Client: The target is a MarR-family DNA-binding transcriptional regulator from Bacteroides, possibly just one domain of it.

Target sequence: MIKVICQLRDINIAMNDLEIQLNDKYGVGLNEAMALCCLSEGRLSASEIAEMTGMTSSHCSKVIRSVEQKMLIERSLGENDKRQMYFNLNKEGKKVLSQIKCKGLVLPEILQPVLGHCDEE

Starting minibinder, 67 residues: QSMEERFEKRKREVRDDPALMALALSIERILNVVSAAGDEELVGQVADALHGFQFLVLLSRVRQASQ

Structure prediction before any mutation:
């Protein structure tokens, strides 16, 4: 039990450190960064973003609105279904995601094996 | 969908990434021990760790796609 509690604490300290860095360097929270990651390969609907992130529809809508207010994404209507709203990264959103993806986060030691492959010398 | 079902889905998505799978298995062991003890505060802390794990999974997919 004591080892399990210490390991859990260390994992959560590491996760909190990542979110602090996201806020300090890019002005985004963890959920917002997840939404940006979802949009990396193309546009998605709100329901698709919610599915990929595991957020409820209500929570996902709030996150999407927050990211849109930060001018990192834009919305558009579908070409084949004009009733469907889609979101995509704009130029600034692509820049933020690219920075997060490579050398924008300093990984705590417990997490370094997870993301070490992107860090080139 | 239960938290465990969503977690199992994410584990399947990262089975080719040994580091993410190791983290996933560590969180799973912690959840099992904490749930058996019935400590709801610690279960909540495990949910926080799972949320961070989901971020790492999505970020890893972005990194792999750009290679």
């Amino acid at each position: 039990m004591i080892k399990v509690i210490c390991q859990l604490r260390d994992i959560n300290i590491a996760m909190n450190d990542l979110e602090i860095q996201l806020n300090d360097k890019y002005g985004v929270g963890l959920n917002e960064a997840m939404a940006l990651c979802c949009l990396s390969e193309g546009r998605l609907s709100a329901s698709e973003i919610a599915e990929m992130t595991g957020m409820t529809s209500s929570h996902c809508s709030k996150v999407i609105r927050s990211v849109e207010q930060k001018m990192l994404i834009e919305r558009s209507l579908g070409e084949n279904d004009k009733r469907q709203m889609y979101f995509n990264l704009n130029k600034e959103g692509k820049k933020v995601l690219s920075q997060i993806k490579c050398k924008g986060l300093v990984l705590p030691e417990i997490l370094q094996p997870v993301l070490g492959h992107c860090d080139e010398e | 969908q239960s938290m465990e079902e969503r977690f199992e889905k994410r584990k399947r998505e990262v089975r080719d990434d040994p580091a993410l799978m190791a983290l996933a298995l560590s969180i799973e062991r912690i959840l099992n021990v904490v749930s058996a003890a019935g400590d709801e505060e610690l279960v909540g802390q495990v949910a926080d760790a799972l949320h961070g794990f989901q971020f790492l999974v999505l970020l890893s997919r972005v990194r792999q796609a750009s290679q």

What is the site like?

Consultant: It is largely helical and hydrophobic, with polar residues such as N12, N31, E51 and K101 alongside. Binder helix 3 covers most of it, helped by helices 1 and 2. Binding has not been measured; all structures and effects here come from computational prediction. Each mutant is compared with the parent, the best design so far.

Client: What do the binder swaps K9T and F53I do?

Consultant: Predicted affinity falls sharply. Threonine in helix 1 cannot keep K9's salt bridge to target E51, while F53 in helix 3 only grazes target M15 in the parent. The mutant has no reliable placement, so the cause stays open.

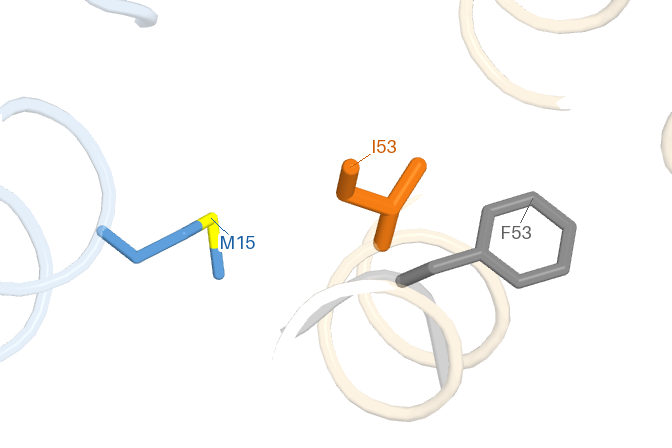
F53I beside target M15, with the old side chain gray, the new one orange and target residues blue. In every panel, a dashed line is a polar contact in that particular model; the discussion ignores those that don't recur across predictions.

Client: What about L20P with L56F?

Consultant: This mutant is predicted to bind far worse, with no dependable pose. In the parent, L20 rests on target V114, and L56 on target M15, L111, V114 and L115. Proline may disrupt helix 2, and phenylalanine may crowd that patch.

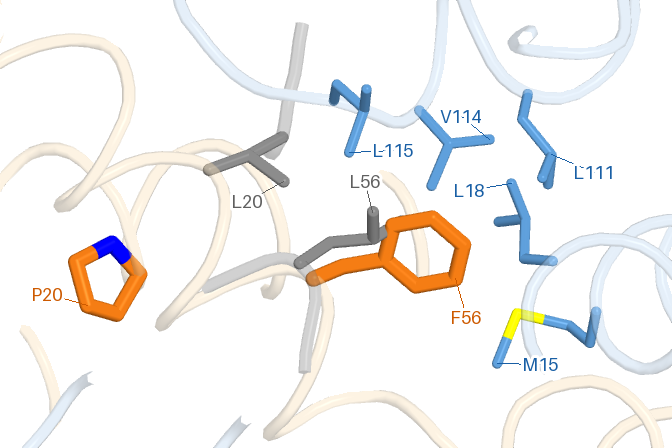
L56F and L20P with target M15, L18, L111, V114 and L115.

Client: And L20Y with L23M?

Consultant: Predicted binding is much weaker. Both helix 2 leucines lie against target V114, and L23 also meets target I11. The replacements may fit this hydrophobic surface poorly, but their contacts are too uncertain to read.

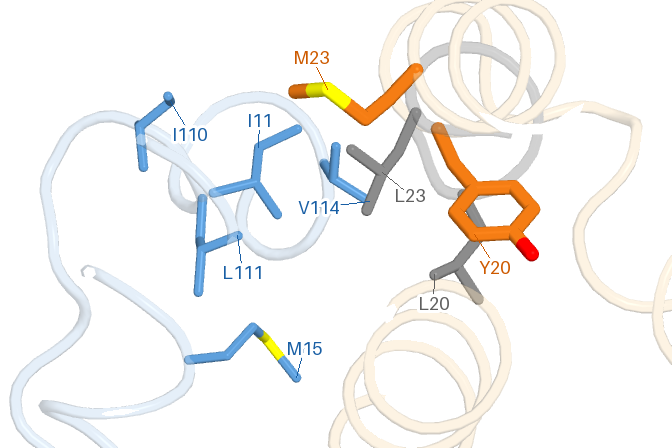
L23M and L20Y near target I11, L111 and V114.

Client: How do V46I and V62K fare?

Consultant: The modelled interface deteriorates severely, leaving no trustworthy arrangement. On helix 3, V46 originally touches target L8, and V62 nestles among target C37, S40, L97 and K101. A long, charged lysine beside K101 could be unfavorable, though V46I may contribute.

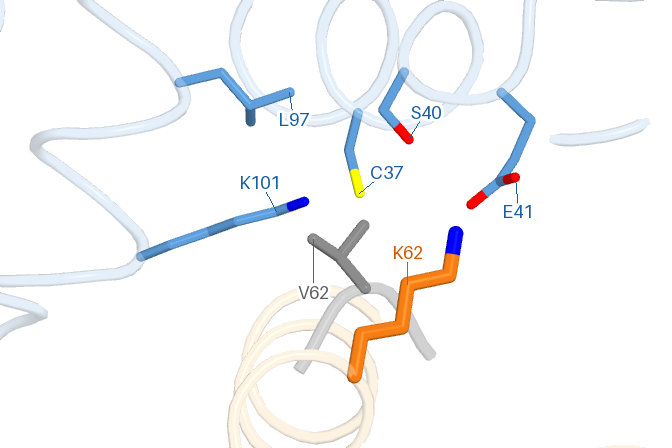
V62K among target C37, S40, E41, L97 and K101.

Client: What happens with R10D and F53V?

Consultant: Predicted binding is greatly reduced, and the binder's position becomes uncertain. Aspartate cannot donate R10's hydrogen bond to the backbone of target M52. The binder also loses its F53 ring, so either swap could be responsible.

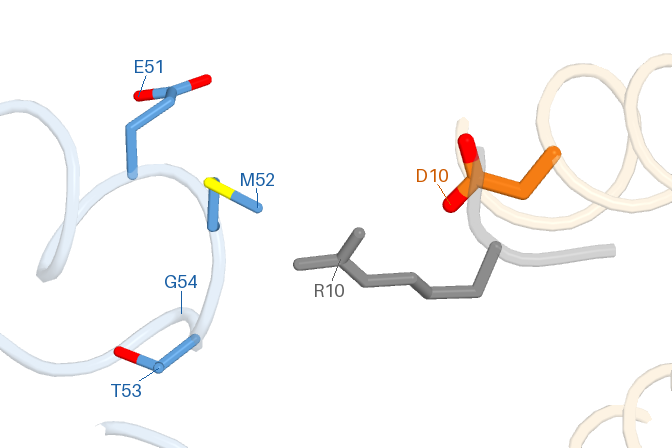
R10D laid onto the parent's pose, near target E51, M52, T53 and G54.

Client: What about L23F with V62A?

Consultant: Predicted affinity rises, and this becomes the parent. F23 keeps leucine's contacts with target I11 and V114 and adds L111, suggesting that the ring fills this hydrophobic patch more fully. A62 gives up target S40 and L97 but still meets C37 and K101, with a backbone hydrogen bond to the latter. Neither swap is tested alone.

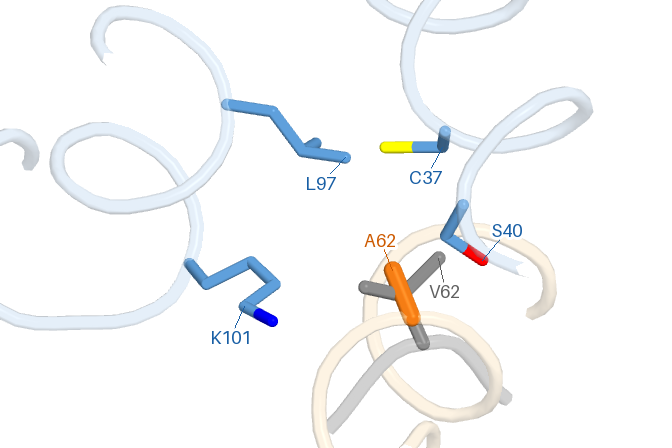
V62A with target C37, S40, L97 and K101.

Client: And L42G with F55Y?

Consultant: The mutant is predicted to bind worse. Glycine removes L42's packing against target I5 and may loosen helix 3. Y55 retains target L30, A33 and M34 and picks up M15, but loses L18 and L105. Its hydroxyl may be unwelcome in such a nonpolar pocket.

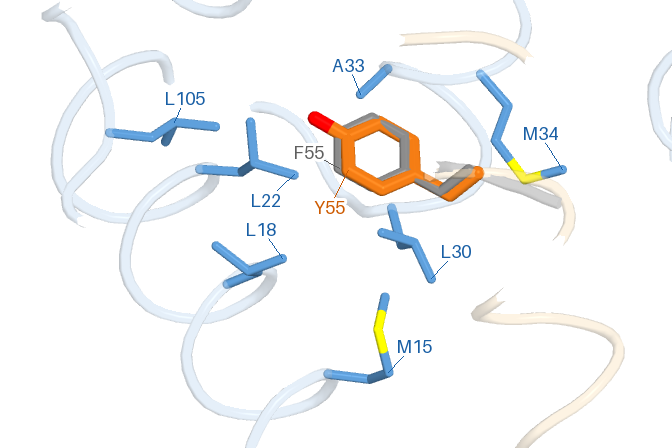
F55Y among target M15, L18, L30, A33, M34 and L105.

Client: What do S60K and A62V do?

Consultant: The modelled interface improves, and both swaps carry forward. Where S60 only brushes target L115, the longer K60 lies against it and hydrogen bonds to the backbone of target V114. Restoring valine at 62 recovers target S40 and L97. Nearby, binder R63 gains target C118 and a hydrogen bond to the G116 backbone. Both swaps plausibly help secure this end of helix 3.

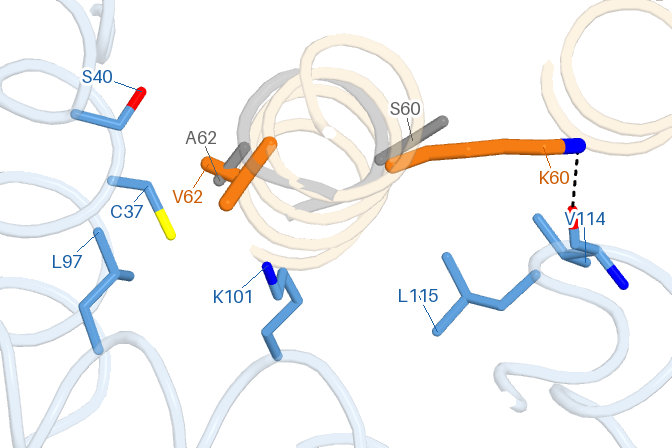
A62V and S60K with target C37, S40, L97, K101, V114 and L115.

Client: How about A19V with A49H?

Consultant: Predicted affinity drops steeply, and no convincing pose emerges. In the parent, A19 touches target V114 and the A49 backbone hydrogen bonds to target N12. Larger side chains may prevent these close approaches.

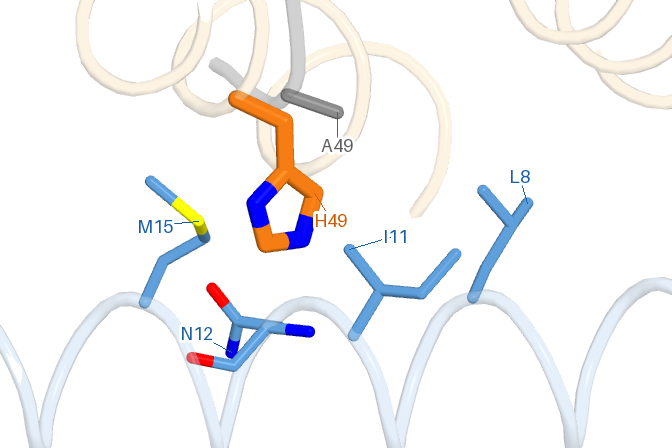
A49H near target L8, I11, N12 and M15.

Client: And K9R with E40R?

Consultant: Predicted binding is essentially unchanged, so the parent stays. R9 preserves lysine's salt bridge to target E51 and its hydrogen bond to that residue's backbone, adding some packing. Binder position 40 makes no lasting target contact with either charge.

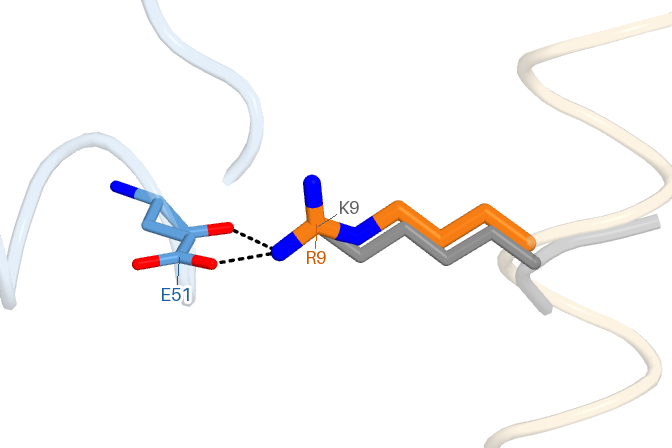
K9R beside target E51.

Client: What about K9R with L31Y?

Consultant: Predicted binding is stronger, making this the new parent. R9 lies against target E51 and keeps the hydrogen bond to its backbone, though not the salt bridge. Neither leucine nor tyrosine at 31, in helix 2, steadily touches the target. Since K9R brings no gain alongside E40R, L31Y may matter, but the contacts do not explain how.

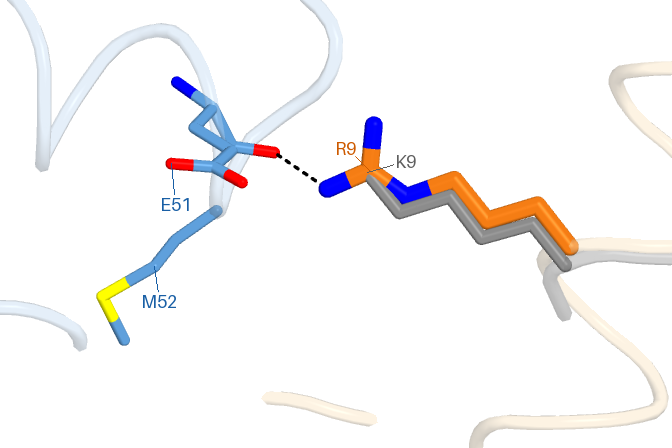
K9R with target E51 and M52.

Client: How do L20R and Q67E fare?

Consultant: Predicted binding is reduced. R20 still meets target V114, but binder A19 loses that residue and K60 loses its hydrogen bond there, despite new packing nearby. At the binder's tail, E67 just skims target E121, where glutamine has no steady partner. A charge at 20 may unsettle the hydrophobic patch.

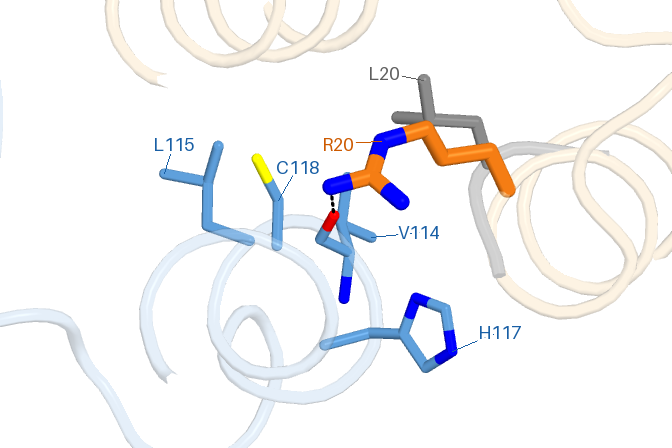
L20R near target V114, L115, H117 and C118.

Client: And L42K with F55N?

Consultant: The modelled interface deteriorates greatly. N55 keeps target L30 and M34 and hydrogen bonds to N31, but abandons L18, L22, A33 and L105. A small polar group probably cannot make up for the buried ring. K42 keeps target I5 and adds L8, though its charge may also cost something.

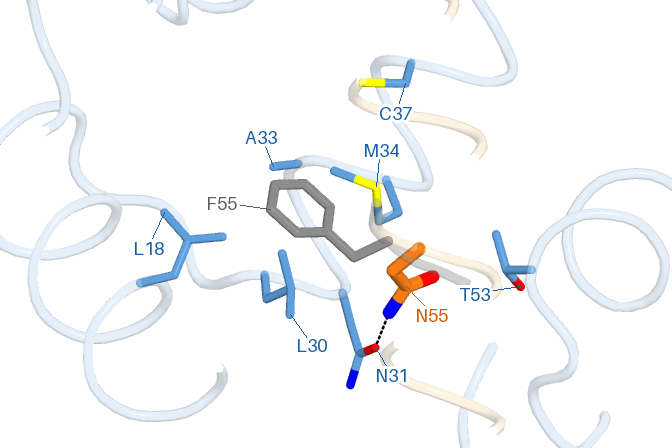
F55N among target L18, L30, N31, A33 and M34.

Client: What do L56F and L58I do?

Consultant: Predicted affinity falls. Both positions keep their partners, with F56 adding target L18 and I58 adding target C37. However, the backbones of binder Q45 and A49 lose their hydrogen bonds to target N12. The new shapes may nudge helix 3 out of place, so more local packing need not help.

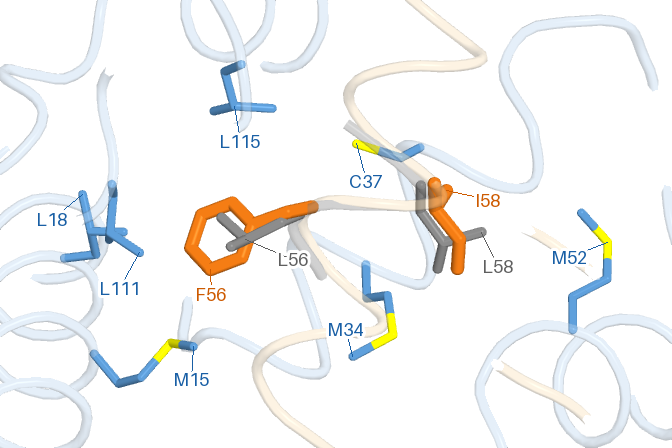
L56F and L58I with target M15, L18, M34, C37, L111 and L115.

Client: What about R10I with F53S?

Consultant: This one is predicted to bind far worse and cannot be placed reliably. In this parent, R10 merely skirts target T53 and G54, and F53 target M15, so the contacts explain little. F53 might instead support the binder's own fold.

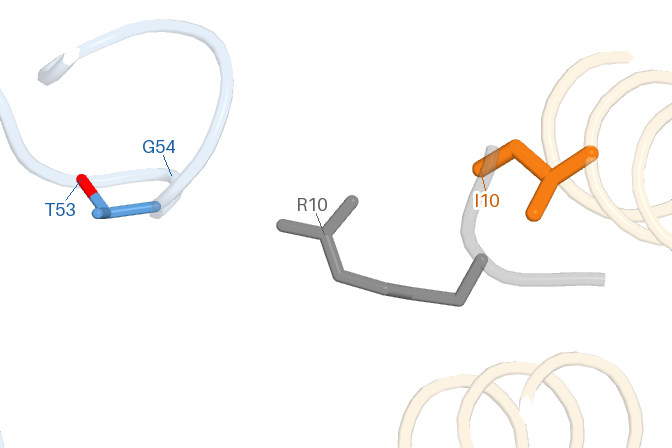
R10I laid onto the parent's pose, beside target T53 and G54.

Client: And L58F with L59V?

Consultant: Predicted binding is about the same, and the parent is retained. F58 adds target C37 and M52 to leucine's M34, C38 and T53. The shorter V59 keeps target K101 but loses I100, which binder F55 now reaches. Gains and losses may cancel.

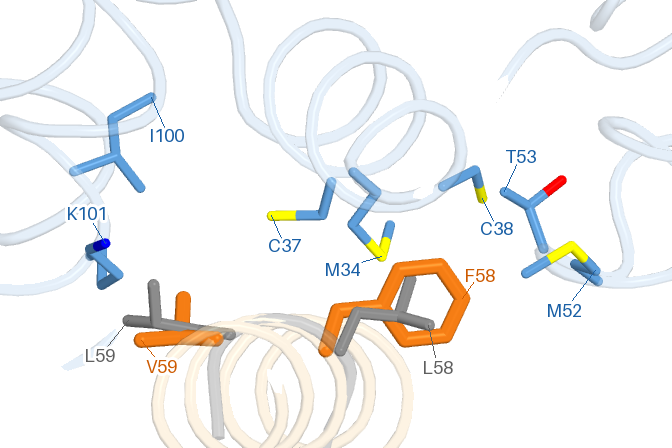
L58F and L59V with target M34, C37, C38, M52, T53, I100 and K101.

Client: What happens with G52I and F53M?

Consultant: Predicted binding is far weaker. I52 presses on target M15 and L30, which glycine scarcely reaches, and M53 has no stable target contact. Binder L56 loses target M15, and the Q45 and A49 backbone bonds to target N12 disappear, although Q45 bonds to it another way. Bulk at 52 may wedge the helix away, and losing F53 may also hurt.

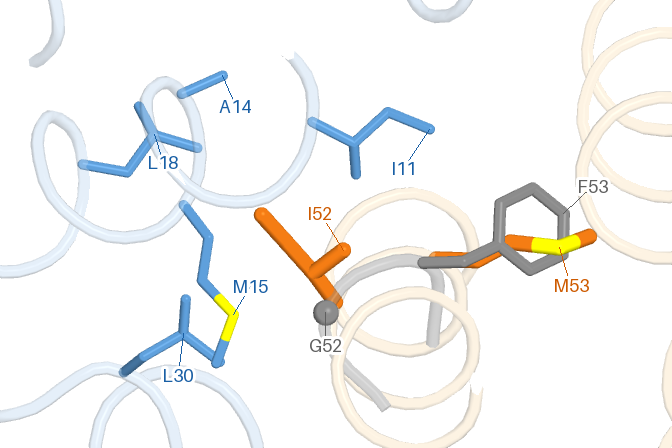
G52I and F53M near target I11, A14, M15, L18 and L30.

Client: How about V46M with R63Y?

Consultant: Predicted affinity falls a long way. M46 touches target L8 as valine does. Y63 rests on target I100 and K101, but loses arginine's hydrogen bonds to the K101 and G116 backbones and its packing with L115 and C118. Tyrosine probably cannot bridge these segments as flexible arginine can, though M46 may share the blame.

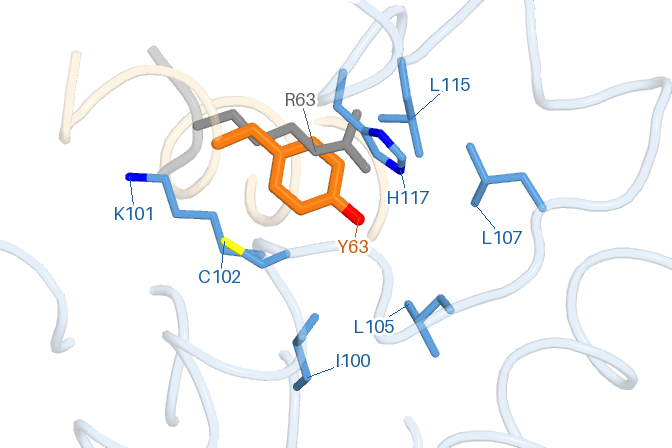
R63Y near target I100, K101, C102 and L115.

Client: Which design comes out best overall?

Consultant: The parent carrying K9R, L23F, L31Y and S60K. It is predicted to bind far better than the start, with a confidently modelled interface.

Final sequence: QSMEERFERRKREVRDDPALMAFALSIERIYNVVSAAGDEELVGQVADALHGFQFLVLLKRVRQASQ

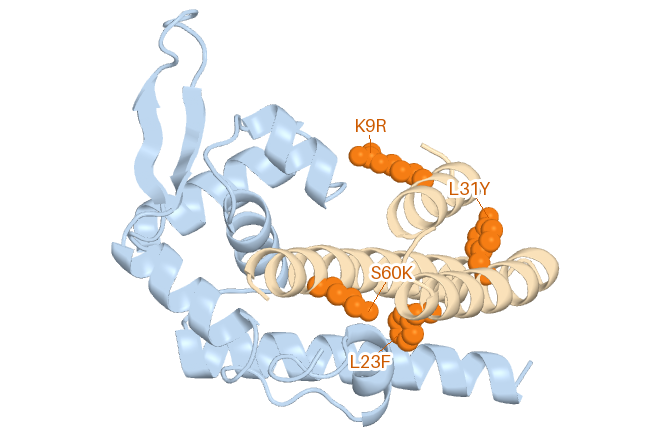
The final complex, with the target pale blue, the binder pale orange and side chains that differ from the start as orange spheres.

Client: So what does this target want from a binder?

Consultant: The predictions favor a hydrophobic helix 3 face centered on F55, in the pocket lined by target L18, L22, L30, A33, M34 and L105. Around it, they favor leucine at binder 56, leucine or possibly phenylalanine at 58, and a small nonpolar residue at 62. On helix 2, they favor L20 and F23 against the patch around target V114.

They also favor long, basic side chains at binder 60 and 63 that reach the target backbone, and lysine or arginine at 9 beside target E51. Small residues at binder 49 and 52 seem to preserve the approach to target N12.

The apparent things to avoid are polar groups at binder 55, charge at 20 or 62, and new proline or glycine within the helices. F53 is worth keeping too, since every mutant replacing it is predicted to bind far worse. Because the swaps come in pairs, each of these preferences remains an inference.